# An antibody Fv against a MerR-type domain

A lone tryptophan, set in a helix beside a tyrosine, was the landmark of this site. It belonged to our target, an HTH merR-type domain-containing protein from a candidate division KSB1 bacterium, possibly just one domain of it. Every structure and binding effect here was computed, not measured, and may be mistaken.

The target: MEKVYLTVNEASKKTSVSVHTLRYWEKVFDGILVPLRTKGNQRRYSPKDIEIIFSIKKLLKDDLYSTAGAKKILKKEK

The starting Fv: VH: EVKLEESGGGLVQPGGSMKLSCVASRFSELMLEMNWVRQSPEKGLEWVAQIEDSGNGVATHYAESVKGRFTISRDDSKSSVYLQMNNLRAEDTGIYYCTGLNFQNWGQGTLVTVSA VL: DIVMTQAAPSVPVTPGESVSISCRSSKSLVGSDGKDYLYWFLQRPGQSPQLLIYRASKRFSGVPDRFSGSGSGTAFTLRISRVEAEDVGVYYCMQDVQLPITFGAGTKLELK

The two are predicted to dock like this:
């Protein structure tokens, strides 16, 4: 099965997370949410990146972790 | 710590309009879900409106008492949320707070007085 | 709408003593995930409300451990052990299991 990489707009629609928030999370969750960059410097989100976005959303929105707390949890998950 | 600051309140006549602003000191997870809550001696704390972060269109919700008269909106590039209030009534008088995700941060409030 | 009831409008307390504040809802606050969507806030005189407890029993960051929440379904309690002067204010419960979000009328904590 071919991997399906999403643009930032496609990832935004799939996760119901705005493009602005995804760019913010890339910065604050450095080393964790690291989408592929094309030669034209455009972001491409793998299926694993989509799972990471859903995990971030849950930790922050549902479990009220700080970004620092959420980073620690996500780093333990490899 | 992210601070929220409301502004735009004041005195207005019944039937008038007013726009409130809420500015966050920086963009953060608080913007995932923002609410306006008002407080008055008669009704206590009363939820007014909610706006969600959304990649799939506008997700806004309103208390029945303000539906059709109030509009919540956001501008993420300015880390701001707004409340447009039209056709104001005396019962809309109160201190208006903006709140971040899960009500974990509240602004200082801005007073809205609707009086002839 | 879910009605949130705080039967006691005020509770007098002597500093150093413990106090409990009750909140009841007209409908279960248990969401589809099995968690209670009940929140407690303190509003000190002249200040905005501040979050103390979320999900019925979880202390928000920076809240002293003398504050604790308990209860489930439709009946909830906020306990404050060893009350301090800074704990004076009005305590509100709130539900966020369904819209519209609704608050209790508040319970004022007063020092004797």
């Amino acid at each position: 099965m071919e991997k399906v990489y999403l643009t930032v707009n496609e990832a935004s629609k799939k996760t119901s997370v705005s493009v602005h928030t995804l760019r913010y999370w890339e910065k604050v969750f450095d080393g964790i949410l690291v989408p592929l960059r094309t030669k034209g410097n455009q972001r491409r989100y793998s299926p694993k990146d989509i799972e990471i976005i859903f995990s971030i959303k849950k930790l922050l929105k549902d479990d009220l972790y700080s970004t620092a707390g959420a980073k620690k949890i996500l780093k333990k998950e490899k | 710590e992210v601070k929220l600051e409301e502004s735009g309140g004041g005195l207005v006549q019944p039937g008038g309009s007013m726009k409130l602003s809420c500015v966050a000191s920086r963009f953060s997870e608080l913007m995932l879900e923002m609410n306006w809550v008002r407080q008055s001696p008669e009704k206590g704390l009363e939820w007014v409106a909610q706006i969600e972060d959304s990649g799939n269109g506008v997700a806004t919700h309103y208390a029945e008492s303000v539906k059709g008269r109030f509009t919540i909106s956001r501008d993420d590039s300015k880390s701001s949320v707004y409340l447009q209030m039209n056709n104001l009534r005396a019962e809309d008088t109160g201190i208006y707070y903006c709140t971040g995700l899960n009500f974990q941060n509240w602004g200082q409030g801005t007073l809205v007085t609707v009086s002839a | 709408d879910i009605v949130m009831t705080q039967a006691a409008p005020s509770v007098p307390v002597t500093p150093g003593e413990s106090v409990s504040i009750s909140c009841r809802s007209s409908k279960s606050l248990v969401g589809s995930d099995g968690k209670d969507y009940l929140y407690w806030f303190l509003q000190r005189p002249g200040q905005s409300p501040q979050l103390l407890i979320y999900r019925a029993s979880k202390r928000f960051s920076g809240v002293p451990d003398r504050f604790s929440g308990s209860g489930s379904g439709t009946a909830f309690t906020l306990r404050i052990s060893r009350v301090e002067a800074e704990d004076v204010g009005v305590y509100y419960c709130m539900q966020d299991v369904q819209l519209p979000i609704t608050f209790g009328a508040g319970t004022k904590l007063e020092l004797k």

H: and L: mark heavy- and light-chain residues, target residues have no prefix, and numbering runs sequentially along each chain. The baseline means the best design so far.

## H:F27L and H:E29V

When H:F27L and H:E29V entered the starting design, predicted binding weakened. In CDR-H1, H:F27 had rested against H20, T21 and Y24, and H:E29 against L60. The candidate could not be placed reliably, and either mutation might have been responsible.

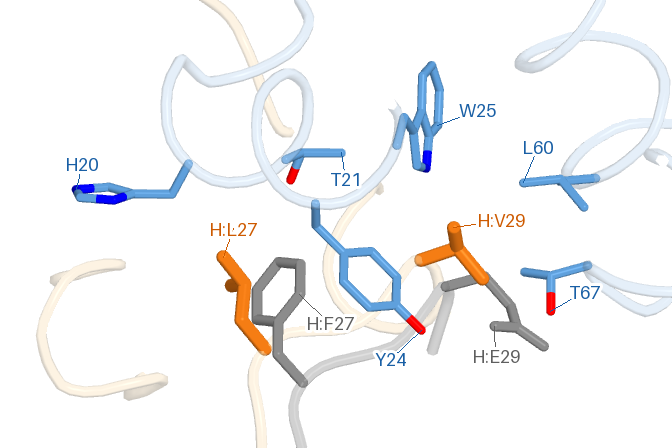
H:F27L and H:E29V near H20, T21, Y24, W25, L60 and T67, with old side chains gray, new ones orange and target residues blue. In every panel, a dashed line is a polar contact in that particular model; the text goes by what most predictions agree on, which may be fewer bonds.

## L:R55Y

For L:R55Y, the computed verdict was an improved binder. This CDR-L2 arginine had hydrogen-bonded to the backbone of D62. Tyrosine kept that bond and also lay against D62, so the ring probably added useful surface. This became the baseline.

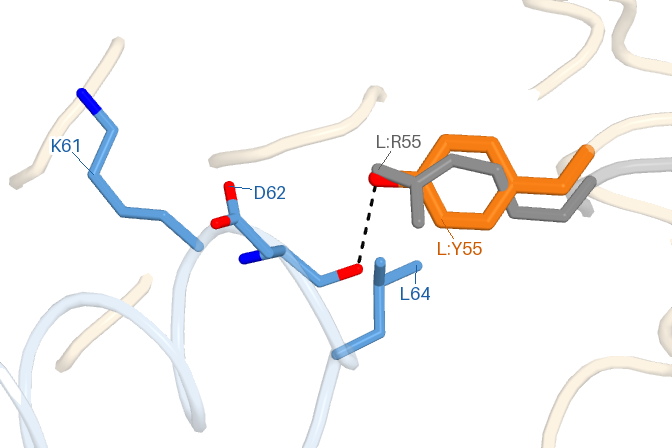
L:R55Y beside K61, D62 and L64.

## H:S28A, H:S54K and L:Y55R

All told, the candidate with H:S28A, H:S54K and L:Y55R was predicted to bind far more weakly. H:S28 had grazed Y24, H:S54 had brushed S16, V17 and S18, and L:Y55 had held D62. No trustworthy complex emerged to separate their effects.

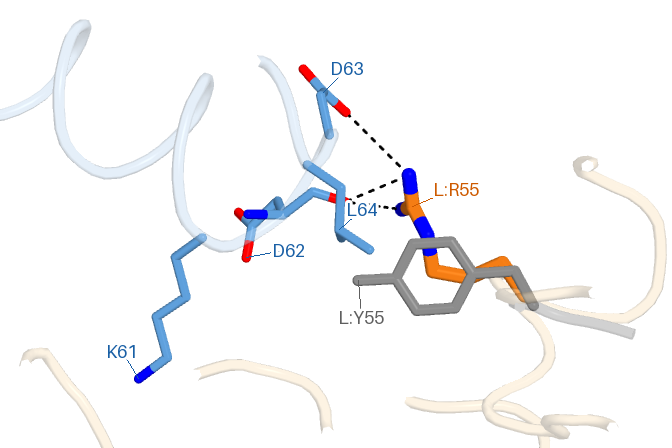
L:Y55R beside K61, D62, D63 and L64.

## H:F27G

Introducing H:F27G alone sharply weakened modelled binding. Glycine removed the ring that had covered H20, T21 and Y24, and the binder's position became uncertain. I would infer that the ring anchored this helix, though glycine may also have loosened the loop.

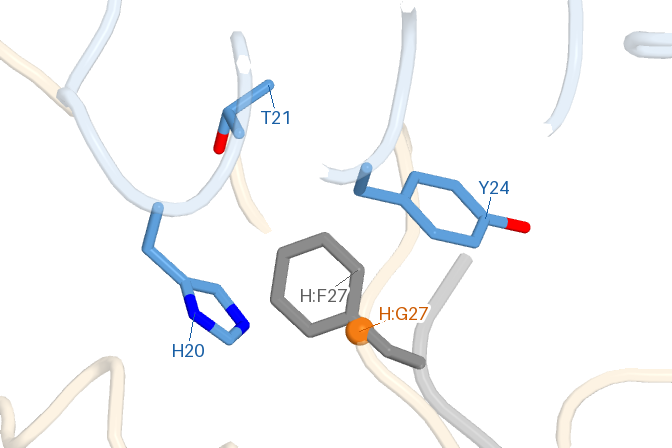
H:F27G facing H20, T21 and Y24.

## H:F27W and H:S54T

The pair H:F27W and H:S54T gave a severely impaired binder in the prediction. There was no dependable structure to inspect. Tryptophan may have crowded H20, T21 and Y24, or threonine's extra methyl may have fitted poorly near S16.

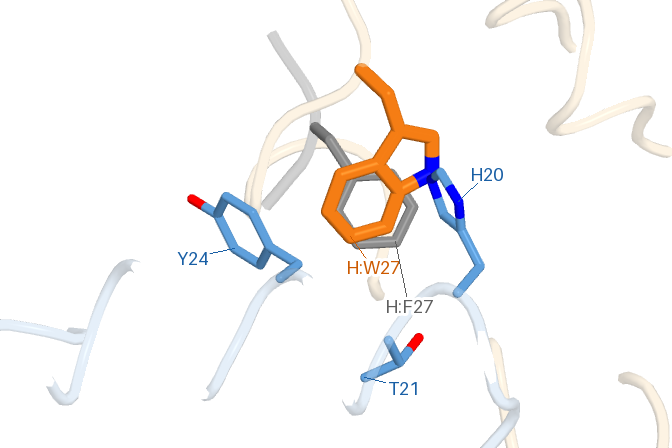
H:F27W facing H20, T21 and Y24.

## L:Y55R and L:V97T

Overall, L:Y55R with L:V97T was expected to bind more weakly. Arginine retained the D62 contacts and even added a salt bridge to D63, while L:97 in CDR-L3 made no lasting contact either way. The contacts did not explain the loss, but it agreed with the earlier preference for tyrosine.

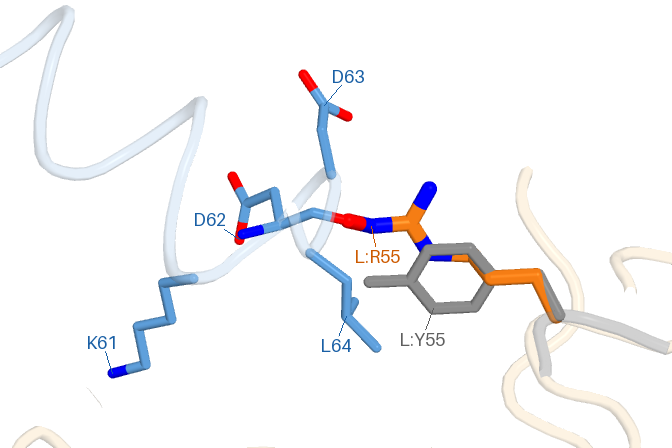
L:Y55R with K61, D62, D63 and L64.

## H:N102G and H:F103Y

With H:N102G and H:F103Y in CDR-H3, predicted binding improved. H:N102 had bonded to the K61 backbone and leaned on L64, whereas glycine only skimmed L64. H:103 had no steady contact before or after.

Elsewhere, H:E52 gained a salt bridge to K61, H:S54 a hydrogen bond to S16, and H:L101 contact with L64, while H:E29 left L60. Perhaps the altered loop let the interface resettle. Both mutations were carried into the baseline.

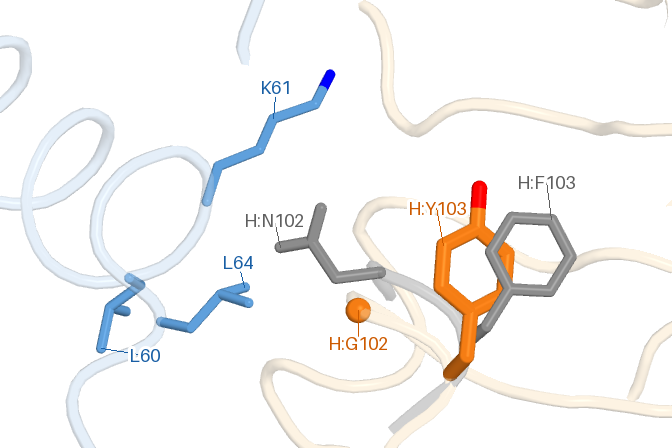
H:N102G and H:F103Y with L60, K61 and L64.

## H:L30A, L:G31S and L:K35N

For H:L30A, L:G31S and L:K35N, the computed verdict was a much poorer binder. Only L:K35 had engaged the target steadily, through the D62 backbone and a salt bridge to D63. Without a credible complex, losing that charge could not be distinguished from disturbing the loops.

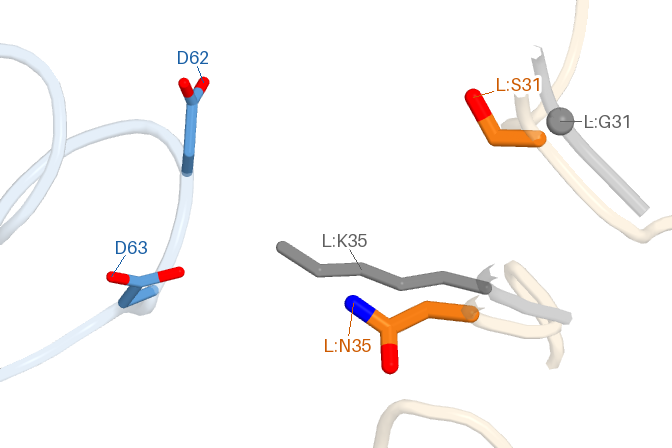
L:K35N and L:G31S near D62 and D63, with the candidate overlaid on the earlier design's pose.

## H:V58A, H:G102N and L:Y55R

Taken together, H:V58A, H:G102N and L:Y55R were predicted to bind much less well. H:V58 had made no stable contact, H:G102 had skimmed L64, and L:Y55 had bonded to D62. The docking was unresolved, but undoing parts of both earlier gains plausibly contributed.

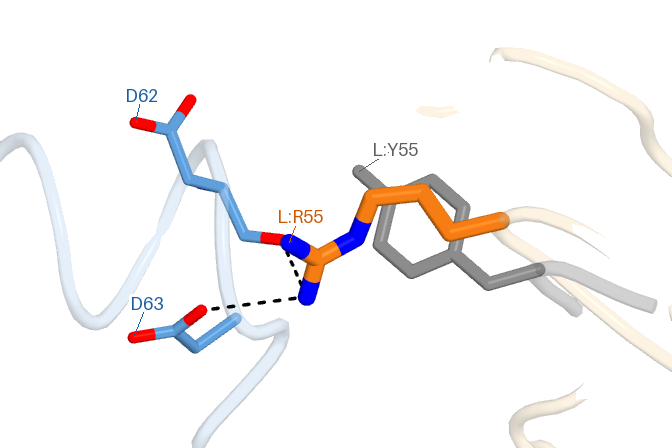
L:Y55R near D62 and D63.

## H:L32Q and L:Y55I

When H:L32Q and L:Y55I were introduced, modelled binding fell steeply. H:L32 had sat against W25, our tryptophan, a partner generally better suited to leucine than to polar glutamine. Isoleucine, meanwhile, had no side-chain group to bond with D62. Both explanations remained conjecture, as no reliable placement was found.

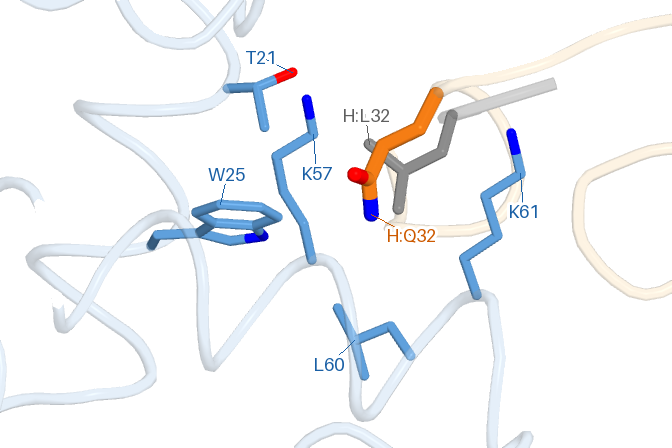
H:L32Q among T21, W25, K57, L60 and K61.

## H:E52A

H:E52A by itself yielded a greatly impaired binder in the prediction. It removed the CDR-H2 carboxylate paired with K61, and the model no longer settled on a convincing complex. That suggested the salt bridge mattered.

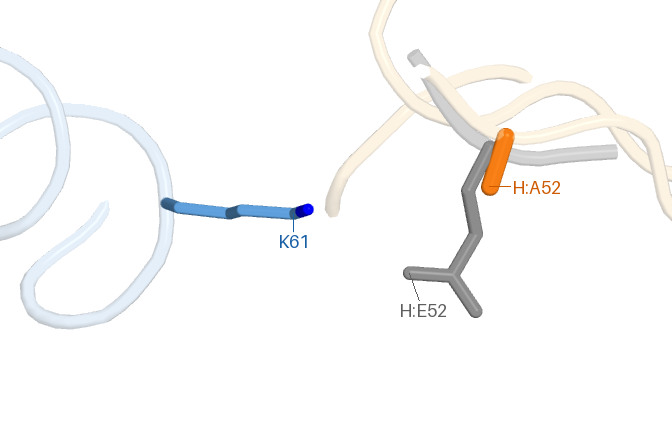
H:E52A opposite K61.

## H:L30D and H:E52K

In sum, H:L30D with H:E52K was expected to bind far more weakly. Lysine put a positive charge where glutamate had met K61, inviting repulsion. The arrangement was uncertain, however, and replacing H:L30, which had no steady target contact, might also have hurt.

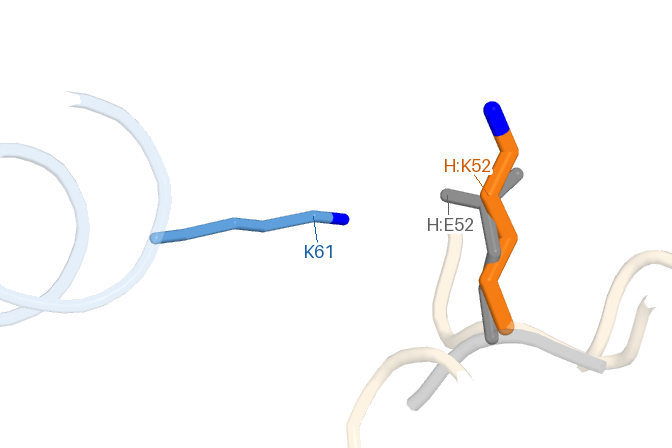
H:E52K opposite K61, with the candidate overlaid on the earlier design's pose.

## H:S28T and L:Y55W

Adding H:S28T and L:Y55W greatly weakened predicted binding. Threonine grazed Y24 just as serine had. Tryptophan lay against D63 and L64 but lacked tyrosine's bond to the D62 backbone. L:K35 lost its bond there too, as did H:S54 with S16. The larger ring may have shifted the interface, though it was not tested alone.

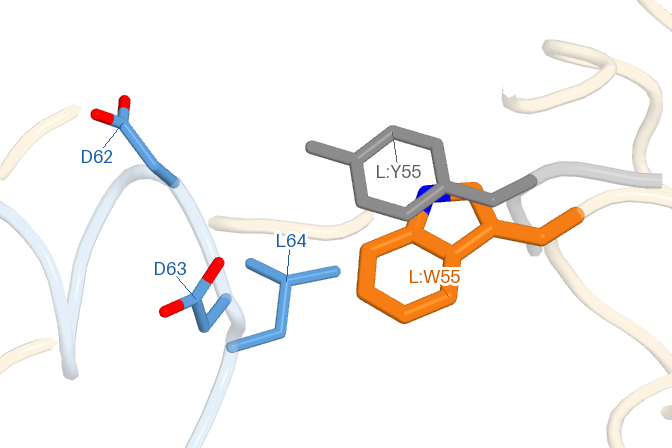
L:Y55W beside D62, D63 and L64.

## H:F27M, H:L32V and H:G55S

For H:F27M, H:L32V and H:G55S, the computed verdict was a far worse binder. These removed the ring at Y24, shortened the side chain at W25, and enlarged a glycine lying close to S12, K13 and S16 through S18. Any could have spoiled the fit, and no dependable structure showed which.

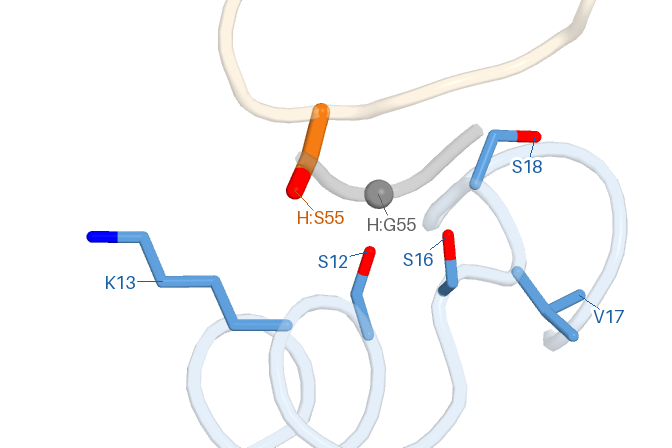
H:G55S near S12, K13, S16, V17 and S18, with the candidate overlaid on the earlier design's pose.

## H:N56E, H:G102N and L:Y55R

Altogether, H:N56E, H:G102N and L:Y55R were predicted to bind much more weakly. H:N56 had rested on K13 and hydrogen-bonded to its backbone and to S16. Glutamate could not donate side-chain hydrogen bonds as that amide could. But the complex was unresolved, and the same two reversions had already appeared in a much weaker candidate.

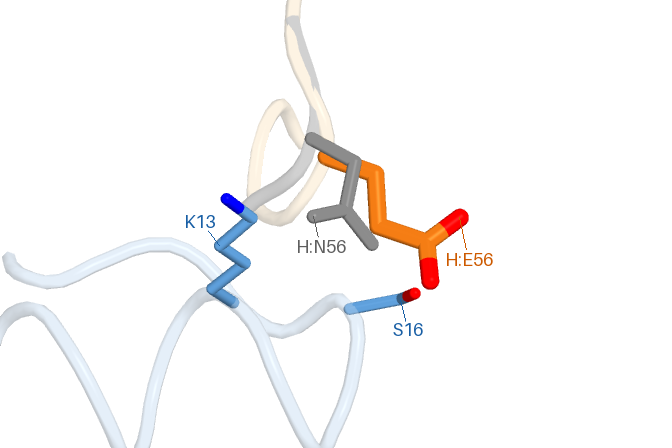
H:N56E beside K13 and S16.

## L:Y54H

When L:Y54H entered the baseline, modelled binding weakened. This framework tyrosine had pressed against L64, which histidine scarcely reached. The smaller, more polar ring probably covered the leucine less well.

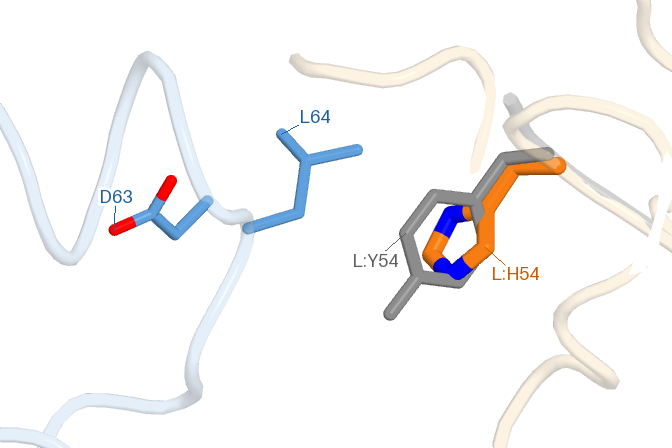
L:Y54H beside D63 and L64.

## L:D33N, L:K35N and L:Y37R

The CDR-L1 trio L:D33N, L:K35N and L:Y37R gave an improved binder in the prediction. L:N33 now brushed D62 and D63, L:N35 gave up the lysine's bonds to them, and L:37 still had no steady contact. Removing an acid and adding arginine near this acidic patch may have offset the lost lysine, but the contacts alone did not explain the gain. All three mutations were kept.

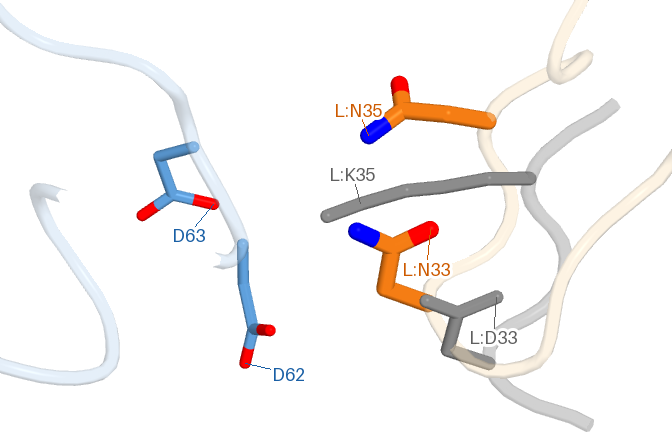
L:D33N and L:K35N near D62 and D63.

## What this target asked of a binder

That last candidate was the best overall, with a confidently modelled interface and predicted binding far better than the start. It carried H:N102G, H:F103Y, L:D33N, L:K35N, L:Y37R and L:R55Y.

The final Fv: VH: EVKLEESGGGLVQPGGSMKLSCVASRFSELMLEMNWVRQSPEKGLEWVAQIEDSGNGVATHYAESVKGRFTISRDDSKSSVYLQMNNLRAEDTGIYYCTGLGYQNWGQGTLVTVSA VL: DIVMTQAAPSVPVTPGESVSISCRSSKSLVGSNGNDRLYWFLQRPGQSPQLLIYYASKRFSGVPDRFSGSGSGTAFTLRISRVEAEDVGVYYCMQDVQLPITFGAGTKLELK

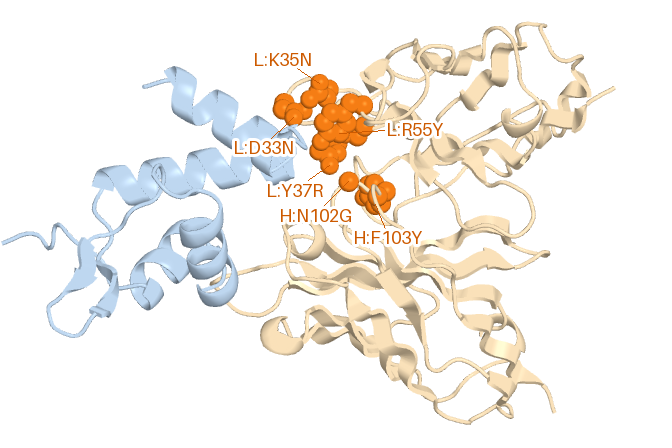
The whole final complex, with the target pale blue, the binder pale orange and side chains that differ from the start as orange spheres.

The predictions favored phenylalanine at H:27 against H20, T21 and Y24, an acid at H:52 for K61, tyrosine at L:54 over L64, and tyrosine at L:55 reaching the D62 backbone and L64. Single mutations supported each choice.

With less direct evidence, they favored leucines at H:32, against W25 and L60, and at H:101, against K61 and L64. They also favored a compact, polar CDR-H2, with H:D53 bonding to S18 and T21, H:S54 and the H:G55 backbone to S16, and H:N56 to K13 and S16. H:E29 bonded to T67 and H:D76 met H20. Glycine at H:102 and tyrosine at H:103 helped as a pair, as the CDR-L1 mutations did as a trio.

The predictions argued against stripping the H:27 ring, removing the H:52 charge or shrinking the L:54 ring, and no candidate that replaced L:Y55 improved. Nor did they reward every salt bridge: the one to K61 appeared important, while the best design did without one to D63.